# Antibody Fv variants against a Clostridiaceae XRE-family regulator

The target is the XRE-family helix-turn-helix domain of a DNA-binding transcriptional regulator from Clostridiaceae.

Target sequence: MTIVAKNENLRAARLRSGMSIRMLSKTAGLSTATVSKIENKKSMPNPSTAKKICEALNSDFDNLFEITESGKGV

Starting Fv, numbered sequentially along each chain: VH: DVQLVESGGGLVQPGGSRKLSCAASGFTFSSYDMHWVRQAPEKGLEWVAYINKIGNIKYYADTVKGRFTISRDNPKNTLFLQMTSLRSEDTAMYYCAREYYSREYLTFYMDVWGAGTTVTVSS VL: DIQLTQSPASLAVSLGQRVTISCRASESLSLYGNNFLQWYQQKPGQPPKLLIYAASVLESGVPARFSGSGSGTDFSLNIHPVEEDDIAMYFCQQDDVLPWTFGGGTKLEIK

Predicted starting complex, target first:
């Protein structure tokens, strides 16, 4: 099982919060590359990384992410 | 004039406690994230703690985690660092610093620094 | 944590010469053409002062004889021509991820 971002929802949540990728990265305690790759579906977050992003955006997991059975999406 | 003034330093015994203050003036304090940075005698700079402008997000260096608490009082334009369980290696000049974010270059940096306050931990 | 290694630890040069200070990061500080590195100057008895942000952008009021360059893991601060006012410690600092870290510093003296 893997976690993948709902990239349009994630981007929209970040933009509605008034955050650049850099601001989200600092708020979440993550590197800028990590957040950028997750938002653009170039990397799959581990559970702690997904939690940090959800907390930084004050949003539920299911709004921003989904769990898939394969390592490469649905 | 944009200014940061630290106070509250001094001599303290190992295991003791001390609360540092940083008074801000000349800018809207509540609009800025803030940092504490320290410098041991004749040594380099060490980042210590961060607090966001609202005060609900805080990060600490591993060397101080669990012993130091950063806080702010926005109506009073004041930043604090509560230090407990002090050790000799905490002896340093402590600076508060204002963070600025450049949207053009996507970088954070400390653009305004106070003059510092010295904490000396010795028996 | 991202470690920053500065070199040299100290140097002495004649007035008017060129100084280059190196900062090497343990991980890349570059993403999409942005560099997450600053340079600070600390004169004796004073707090640090920002000189350069984003590796190469001069802070307001900083003389054009200061310049920064580099990307990835390798960055440089250049001073040319060196003046007496430049006697100081110089520190690099990364802002990619907390904890923010500084290089060990470089002491510049005029001989």
């Amino acid at each position: 099982m893997t976690i993948v971002a709902k990239n349009e929802n994630l981007r929209a949540a970040r933009l509605r919060s008034g955050m650049s990728i850099r601001m989200l990265s600092k708020t979440a305690g993550l590197s800028t590359a990590t957040v950028s790759k997750i938002e653009n579906k170039k990397s799959m977050p581990n559970p702690s990384t997904a939690k940090k992003i959800c907390e930084a955006l004050n949003s539920d997991f299911d709004n921003l992410f989904e769990i898939t059975e394969s390592g490469k999406g649905v | 004039d944009v200014q940061l003034v630290e106070s509250g330093g001094g001599l303290v015994q190992p295991g003791g406690s001390r609360k540092l203050s940083c008074a801000a003036s000349g800018f809207t304090f509540s609009s800025y994230d803030m940092h504490w940075v320290r410098q041991a005698p004749e040594k380099g700079l060490e980042w210590v703690a961060y607090i966001n402008k609202i005060g609900n997000i805080k990060y600490y260096a591993d060397t101080v985690k669990g012993r130091f608490t950063i806080s702010r009082d926005n109506p009073k334009n004041t930043l604090f660092l509560q230090m407990t369980s002090l050790r000799s290696e905490d002896t340093a000049m402590y600076y508060c610093a204002r963070e600025y974010y450049s949207r053009e270059y996507l970088t954070f940096y400390m653009d305004v620094w106070g003059a510092g306050t010295t904490v000396t931990v010795s028996s | 944590d991202i470690q920053l290694t500065q070199s040299p630890a100290s140097l002495a040069v004649s007035l008017g010469q060129r100084v280059t200070i190196s900062c090497r990061a343990s991980e890349s500080l570059s993403l999409y053409g942005n560099n997450f590195l600053q340079w600070y100057q600390q004169k004796p008895g004073q707090p640090p002062k920002l000189l350069i942000y984003a590796a190469s952008v001069l802070e307001s009021g900083v003389p054009a004889r200061f310049s920064g360059s580099g990307s990835g893991t390798d960055f440089s601060l250049n001073i040319h021509p060196v003046e007496e006012d430049d006697i100081a410690m110089y520190f690099c600092q990364q802002d990619d991820v907390l904890p923010w870290t500084f290089g060990g510093g470089t002491k510049l003296e005029i001989k």

All structures here are predicted, and every statement about binding is computed from them rather than measured.

## Light-chain p.Phe36Ile and p.Asp95Glu

The starting Fv is the first reference. Its light-chain Phe36, in CDR-L1, lies against target Arg22 and Thr32, while Asp95, in CDR-L3, holds Arg22 through a salt bridge and a backbone hydrogen bond. With isoleucine and glutamate in their places, computed binding goes down sharply.

No reliable complex emerges, and the reference stays. Isoleucine lacks the flat ring that suits an arginine neighbour, but this variant cannot separate that loss from the longer acid.

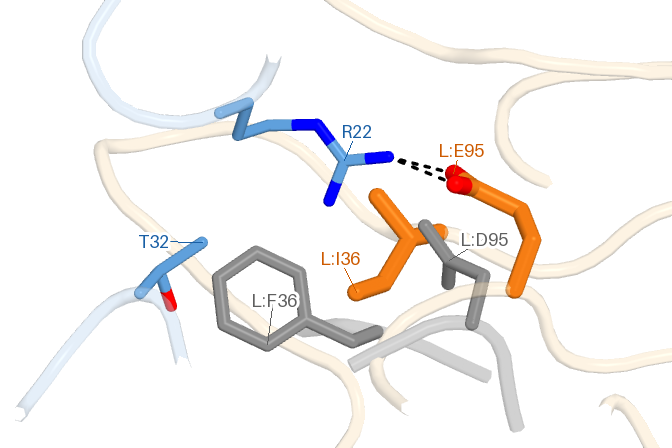
Light-chain p.Asp95Glu and p.Phe36Ile near target Arg22 and Thr32, with old side chains gray, new ones orange and target residues blue. Only one of the repeated predictions is pictured each time, with dashes for its possible hydrogen bonds; some don't hold up in repeat predictions, and the text doesn't count them.

## Heavy-chain p.Arg103Ser; light-chain p.Asp95Glu and p.Leu98Phe

Heavy-chain Arg103, in CDR-H3, only grazes target Gly18, and light-chain Leu98, in CDR-L3, hardly reaches target Lys26. Both change alongside Asp95, the partner of target Arg22. The modelled interface improves, and this variant becomes the reference.

Phe98 rests against Lys26, Glu95 retains the bonds to Arg22, and Ser103 makes no lasting contact. Some neighbouring contacts lapse. Better cover for the lysine's hydrocarbon stem may explain the gain, although no mutation is isolated. Glutamate's acceptance here makes p.Phe36Ile the likelier cause of the preceding loss.

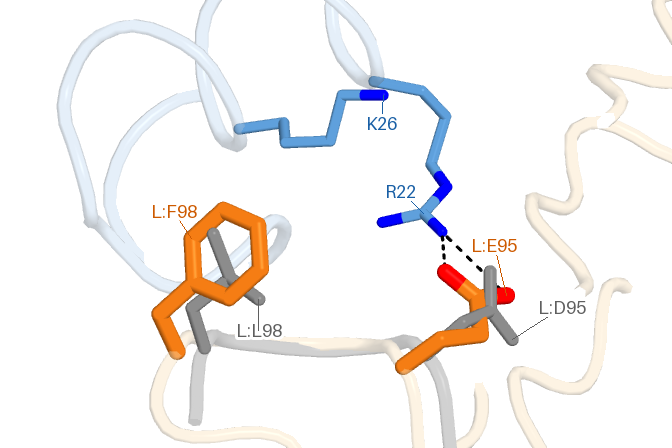
Light-chain p.Asp95Glu and p.Leu98Phe beside target Arg22 and Lys26.

## Heavy-chain p.Asp33Gln and p.Glu99Gln; light-chain p.Phe98Gln

Heavy-chain Asp33 (CDR-H1) and Glu99 (CDR-H3) form salt bridges with target Lys26, which light-chain Phe98 flanks. When all three become glutamine, predicted binding is far weaker.

The variant has no dependable placement and is dropped. Glutamine can hydrogen-bond, but it probably replaces neither the charge nor the nonpolar wall around the lysine.

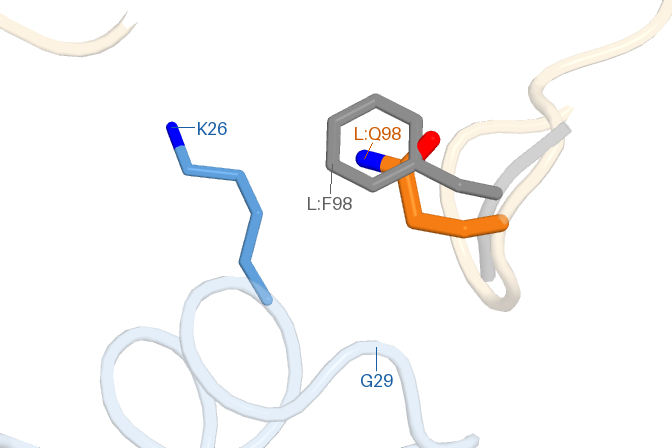
Light-chain p.Phe98Gln, overlaid on the reference pose, with target Lys26 and Gly29.

## Heavy-chain p.Tyr50Phe and p.Glu99Thr

Heavy-chain Tyr50, in CDR-H2, leans on target Lys26, and Glu99 pairs with that lysine's charge. Removing the tyrosine hydroxyl and shortening the acid to threonine is predicted to diminish binding greatly.

With no credible pose, the variant is set aside. Since phenylalanine keeps the ring, the missing charge is the more obvious suspect, but the hydroxyl may also matter.

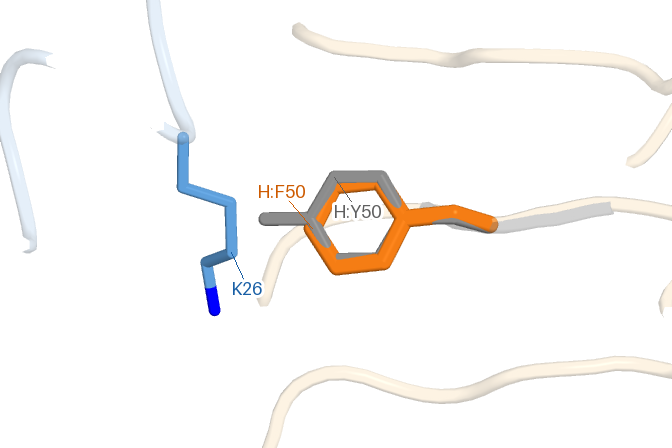
Heavy-chain p.Tyr50Phe, overlaid on the reference pose, with target Lys26.

## Heavy-chain p.Tyr50Glu and p.Glu99Gln; light-chain p.Phe98Trp

All three original residues meet target Lys26. The mutations move an acid from heavy-chain position 99 to 50 and enlarge the light-chain ring. The modelled interface deteriorates severely.

No trustworthy complex forms, so the reference holds. Net charge is unchanged, which suggests that the placement of acids and rings around the lysine matters.

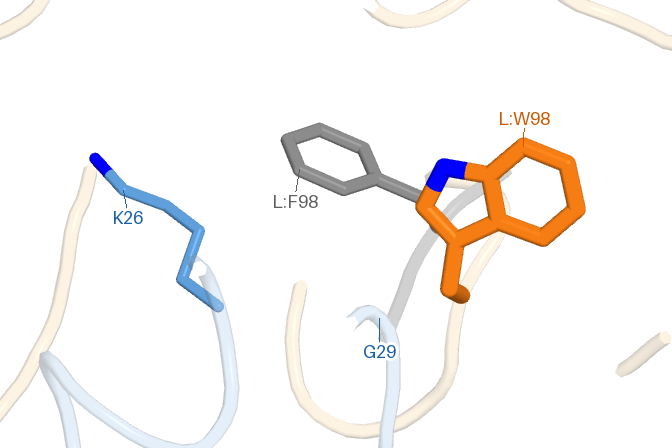
Light-chain p.Phe98Trp, overlaid on the reference pose, with target Lys26 and Gly29.

## Heavy-chain p.Ile57Leu; light-chain p.Leu31Tyr

Heavy-chain Ile57, in CDR-H2, touches target Thr27, and light-chain Leu31, in CDR-L1, touches target Thr32. With leucine and tyrosine respectively, computed binding is about the same.

Leu57 preserves its contact, while Tyr31 keeps Thr32 and extends to target Ser36. These positions appear to accept other sizeable side chains, but neither mutation is retained.

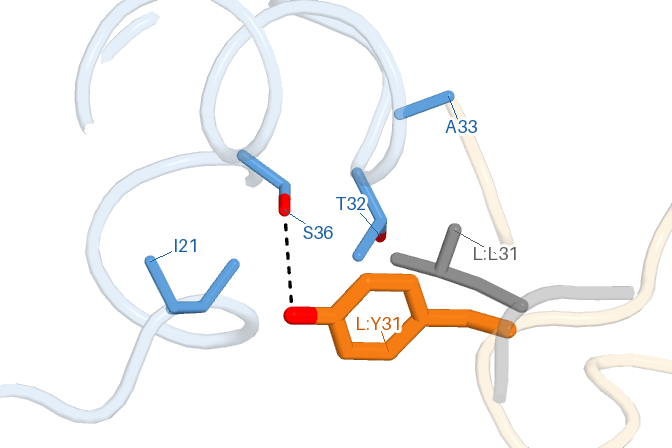
Light-chain p.Leu31Tyr with target Ile21, Thr32, Ala33 and Ser36.

## Heavy-chain p.Ser103Arg and p.Phe108Tyr; light-chain p.Glu95Asp

Heavy-chain Phe108, in CDR-H3, spans target Arg22, Met23 and Lys26. It gains a hydroxyl, while the uninvolved Ser103 and the Arg22-bound light-chain Glu95 revert to their starting residues. Predicted binding is essentially unchanged, and the reference stays.

Tyr108 keeps Arg22 and Lys26 but loses Met23, which Arg103 just brushes. Asp95 bonds to Arg22 as glutamate does, so either acid seems to serve.

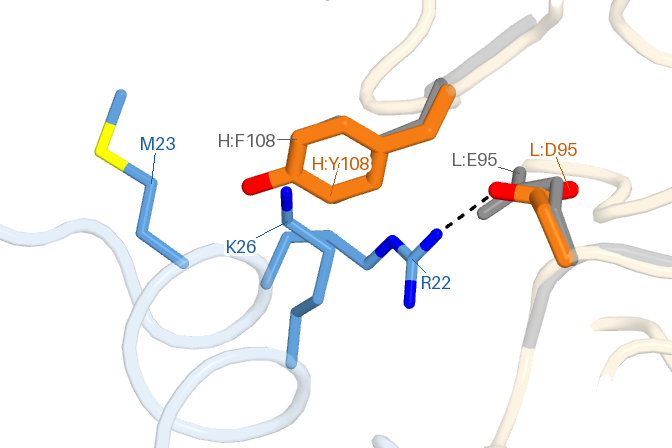
Heavy-chain p.Phe108Tyr and light-chain p.Glu95Asp with target Arg22, Met23 and Lys26.

## Heavy-chain p.Tyr101Phe and p.Phe108His; light-chain p.Tyr32Ile

Heavy-chain Tyr101, in CDR-H3, hydrogen-bonds to target Ser20 and lies on Met23, which Phe108 also covers. Light-chain Tyr32, in CDR-L1, hydrogen-bonds to target Ser36. The variant replacing all three is predicted to bind much worse.

Its placement is unresolved, and it is discarded. Losing both hydroxyls could contribute, as could putting a smaller, more polar ring against the target helix.

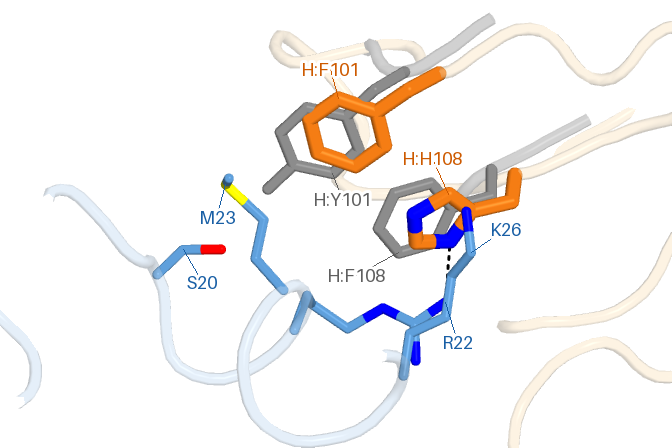
Heavy-chain p.Phe108His and p.Tyr101Phe with target Ser20, Arg22, Met23 and Lys26.

## Heavy-chain p.Tyr50Phe; light-chain p.Glu95Leu

Heavy-chain Tyr50 borders target Lys26, and light-chain Glu95 pairs with target Arg22. Making both nonpolar sends computed binding steeply down.

No reliable pose remains, and the reference stands. Leucine cannot balance arginine's charge, a plausible cause. However, p.Tyr50Phe again accompanies the loss of an acid, so its own effect remains unknown.

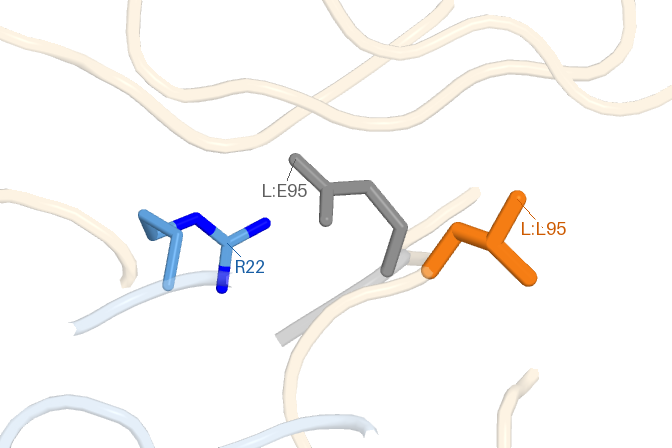
Light-chain p.Glu95Leu, overlaid on the reference pose, with target Arg22.

## Heavy-chain p.Asp33Asn and p.Phe108Leu

Heavy-chain Asp33 forms a salt bridge with target Lys26, and Phe108 covers target Arg22, Met23 and Lys26. With asparagine and leucine, the modelled interface deteriorates greatly.

The variant finds no convincing position and is dropped. Asparagine keeps shape without charge, and leucine keeps hydrophobicity without a ring; either missing property may be responsible.

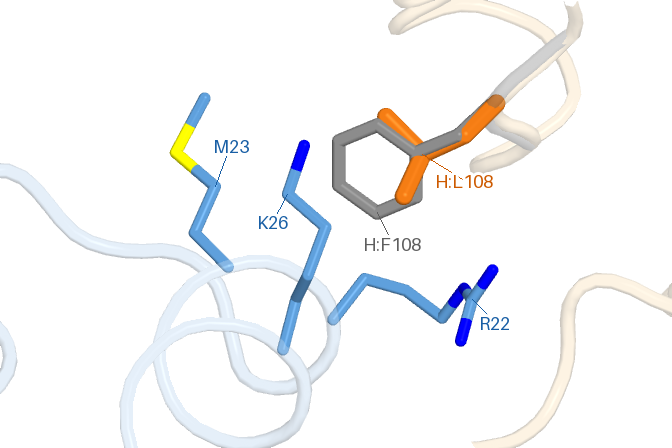
Heavy-chain p.Phe108Leu, overlaid on the reference pose, with target Arg22, Met23 and Lys26.

## Heavy-chain p.Tyr50Leu, p.Tyr101Phe and p.Phe108Leu

These heavy-chain aromatics line the target helix: Tyr50 at Lys26, Tyr101 at Ser20 and Met23, and Phe108 from Arg22 to Lys26. Two become leucine and Tyr101 loses its hydroxyl. Predicted binding is much weaker, so the reference stays.

The complex cannot be modelled with confidence even though every acid remains. Charge pairing alone therefore seems insufficient.

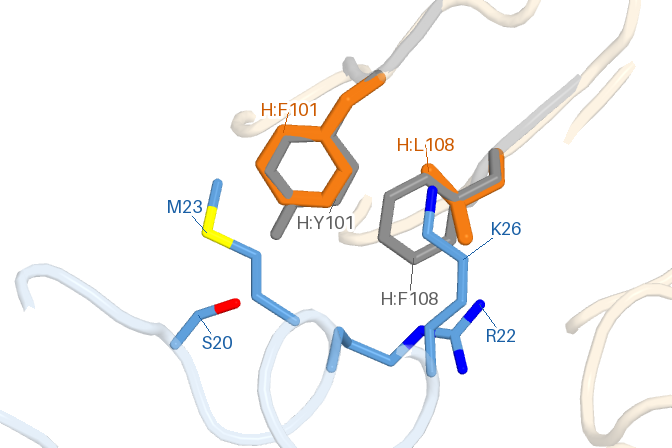
Heavy-chain p.Phe108Leu and p.Tyr101Phe, overlaid on the reference pose, with target Ser20, Arg22, Met23 and Lys26.

## Heavy-chain p.Leu106Gln and p.Met110Phe

In CDR-H3, heavy-chain Leu106 lies against target Arg22 and hydrogen-bonds to it through its backbone, whereas Met110 has no persistent target contact. Substituting glutamine and phenylalanine is predicted to boost binding, and both mutations enter the reference.

Gln106 keeps the backbone bond, which needs no particular side chain, and Phe110 stays off the target. Heavy-chain Glu99 and light-chain Trp100 now press against target Lys26. A subtle loop adjustment may be responsible, but neither mutation can be credited alone.

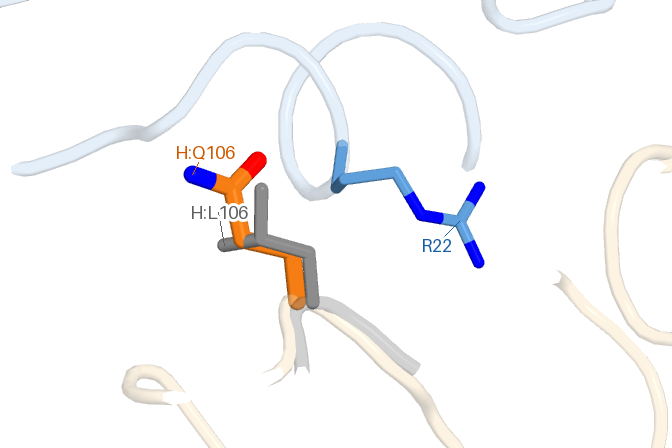
Heavy-chain p.Leu106Gln beside target Arg22.

## Heavy-chain p.Tyr59Phe; light-chain p.Glu95Ser and p.Asp96Ser

Heavy-chain Tyr59, in CDR-H2, hydrogen-bonds to the target backbone at Thr27, Ala28 and Gly29, where a helix ends. Light-chain Glu95 and Asp96 form salt bridges with target Arg22, and Asp96 also touches Ser31 and hydrogen-bonds to Thr32. With the hydroxyl and both acids removed, computed binding goes far down.

No dependable pose survives, and the reference holds. The likely reason is that polar anchors disappear at separate sites together.

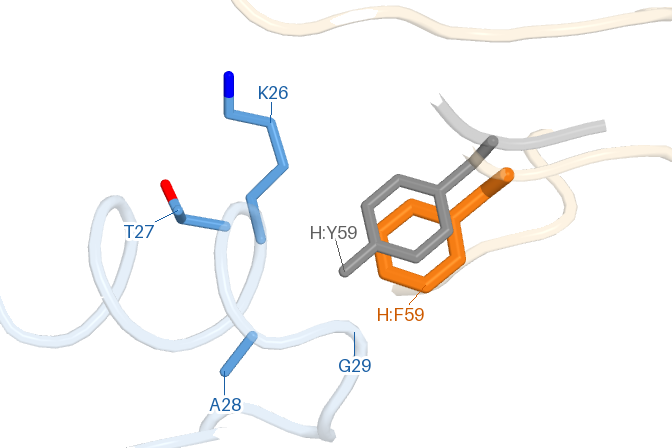
Heavy-chain p.Tyr59Phe with target Lys26, Thr27, Ala28 and Gly29.

## Heavy-chain p.Gln106Asp and p.Phe110Met; light-chain p.Phe36Tyr

Heavy-chain Gln106 bonds through its backbone to target Arg22, Phe110 is off the interface, and light-chain Phe36 meets target Arg22 and Thr32. With aspartate, methionine and tyrosine respectively, the variant is predicted to bind about as well as the reference, which stays.

Tyr36 preserves the ring's contacts. Asp106 lies against Arg22 and hydrogen-bonds to target Ser20, while heavy-chain Tyr101 loses its bond to that serine. Heavy-chain Tyr50 trades packing for a hydrogen bond to target Lys26. Such exchanges may roughly cancel.

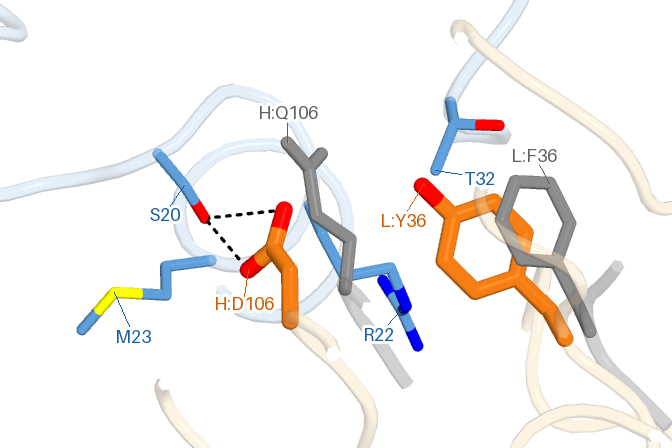
Light-chain p.Phe36Tyr and heavy-chain p.Gln106Asp with target Ser20, Arg22, Met23 and Thr32.

## Heavy-chain p.Tyr101Ser; light-chain p.Leu31Phe and p.Phe98Trp

Heavy-chain Tyr101 engages target Ser20, Arg22 and Met23. Light-chain Leu31 touches target Thr32, and Phe98 touches target Lys26. When the first shrinks and the others grow, predicted binding is weaker, and the variant is dropped.

Phe31 extends to target Ala33 and Ser36, and Trp98 adds a hydrogen bond to the Lys26 backbone. Ser101, however, loses hold of the target, and light-chain Phe36 and Asp96 give up some contacts around target Ser31 and Thr32. The larger rings apparently cannot offset these losses.

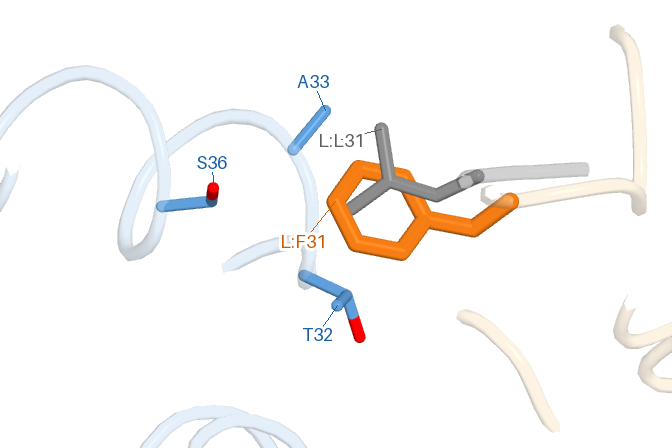
Light-chain p.Leu31Phe with target Thr32, Ala33 and Ser36.

## Heavy-chain p.Tyr59Arg and p.Tyr101Arg; light-chain p.Asp96Arg

Heavy-chain Tyr59 binds the target backbone around Gly29, Tyr101 covers target Ser20, Arg22 and Met23, and light-chain Asp96 engages target Arg22, Ser31 and Thr32. Placing arginine at each is predicted to diminish binding severely.

The complex is unresolved, and the reference remains. Besides removing established partners, the mutations bring positive charge toward target Arg22 and Lys26, probably causing repulsion.

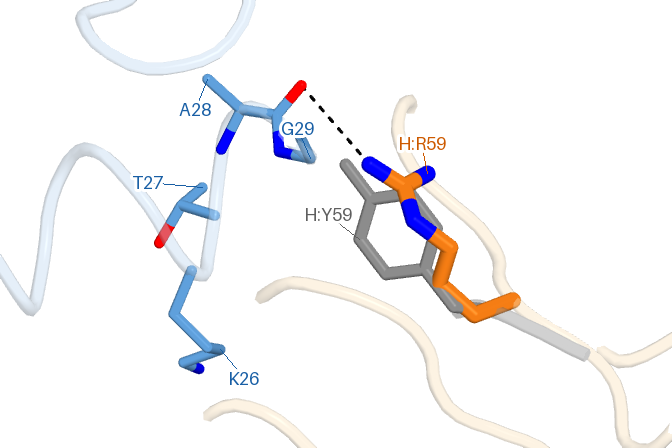
Heavy-chain p.Tyr59Arg with target Lys26, Thr27, Ala28 and Gly29.

## Heavy-chain p.Tyr101Ile; light-chain p.Leu31Gly and p.Phe98Leu

Heavy-chain Tyr101 meets target Ser20, Arg22 and Met23, while light-chain Leu31 and Phe98 meet target Thr32 and Lys26 respectively. With a smaller residue at each, the variant is predicted to bind far worse and is discarded.

It has no credible pose. Leu98 is tolerated in the starting Fv, so suspicion falls more on the lost tyrosine and on glycine, which removes a side chain and may loosen CDR-L1.

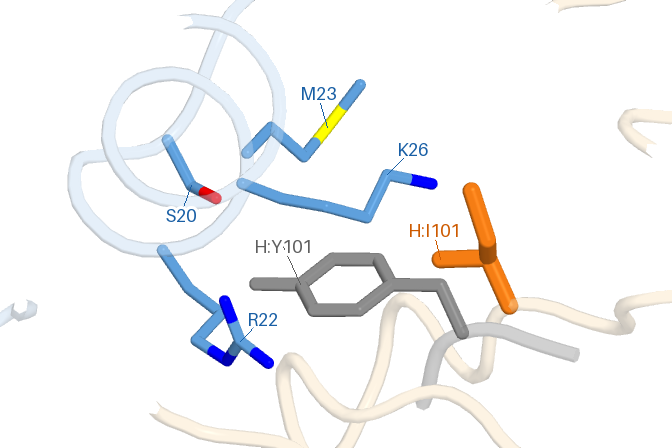
Heavy-chain p.Tyr101Ile with target Ser20, Arg22, Met23 and Lys26.

## Light-chain p.Leu29Val, p.Tyr32Asp and p.Asn34Asp

In CDR-L1, light-chain Leu29 and Asn34 make no lasting target contact, and Tyr32 now only skims target Ser36. With a valine and two aspartates in this loop, computed binding goes up, and the variant becomes the reference.

None of the new residues touches the target steadily, so direct contacts do not explain the gain. Longer-range attraction to the lysine- and arginine-rich target is possible, as is a change in loop shape.

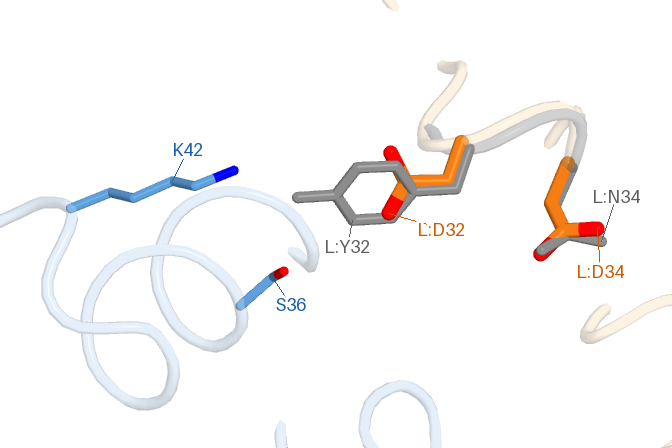
Light-chain p.Tyr32Asp and p.Asn34Asp with target Ser36 and Lys42.

## The resulting design

This last reference is the best design overall, with a confidently modelled interface and far stronger predicted binding than the start. It carries heavy-chain p.Arg103Ser, p.Leu106Gln and p.Met110Phe, and light-chain p.Leu29Val, p.Tyr32Asp, p.Asn34Asp, p.Asp95Glu and p.Leu98Phe.

Final sequence: VH: DVQLVESGGGLVQPGGSRKLSCAASGFTFSSYDMHWVRQAPEKGLEWVAYINKIGNIKYYADTVKGRFTISRDNPKNTLFLQMTSLRSEDTAMYYCAREYYSSEYQTFYFDVWGAGTTVTVSS VL: DIQLTQSPASLAVSLGQRVTISCRASESVSLDGDNFLQWYQQKPGQPPKLLIYAASVLESGVPARFSGSGSGTDFSLNIHPVEEDDIAMYFCQQEDVFPWTFGGGTKLEIK

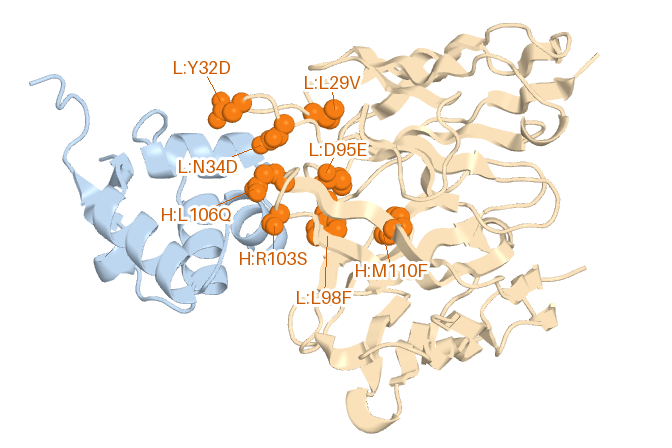
The whole final complex, with the target pale blue, the binder pale orange and side chains that differ from the start as orange spheres.

## What this target wants from a binder

The predictions favor surrounding target Arg22 and Lys26 with acids for their charged tips and aromatic rings for their stems. Lys26 takes heavy-chain Asp33 and Glu99, walled by heavy-chain Tyr50 and Phe108 and light-chain Phe98 and Trp100. Arg22 takes either acid at light-chain 95 and aspartate at 96, with phenylalanine or tyrosine at light-chain 36 and heavy-chain 108.

They also favor tyrosines at heavy-chain 59, for the target backbone from Thr27 to Gly29, and at heavy-chain 101, for target Ser20 and Met23. Hydrophobic residues at heavy-chain 57 and light-chain 31 and 97 cover target Thr27 and the stretch from Leu30 to Ala33. Heavy-chain 103, 106 and 110 and the edge of CDR-L1 offer more freedom, and acids appear welcome at that edge.

Because mutations arrive in groups, these preferences describe patterns more securely than single residues. The predictions weigh against neutralizing the central acids, replacing the central rings with smaller side chains, or putting arginine at the anchoring positions.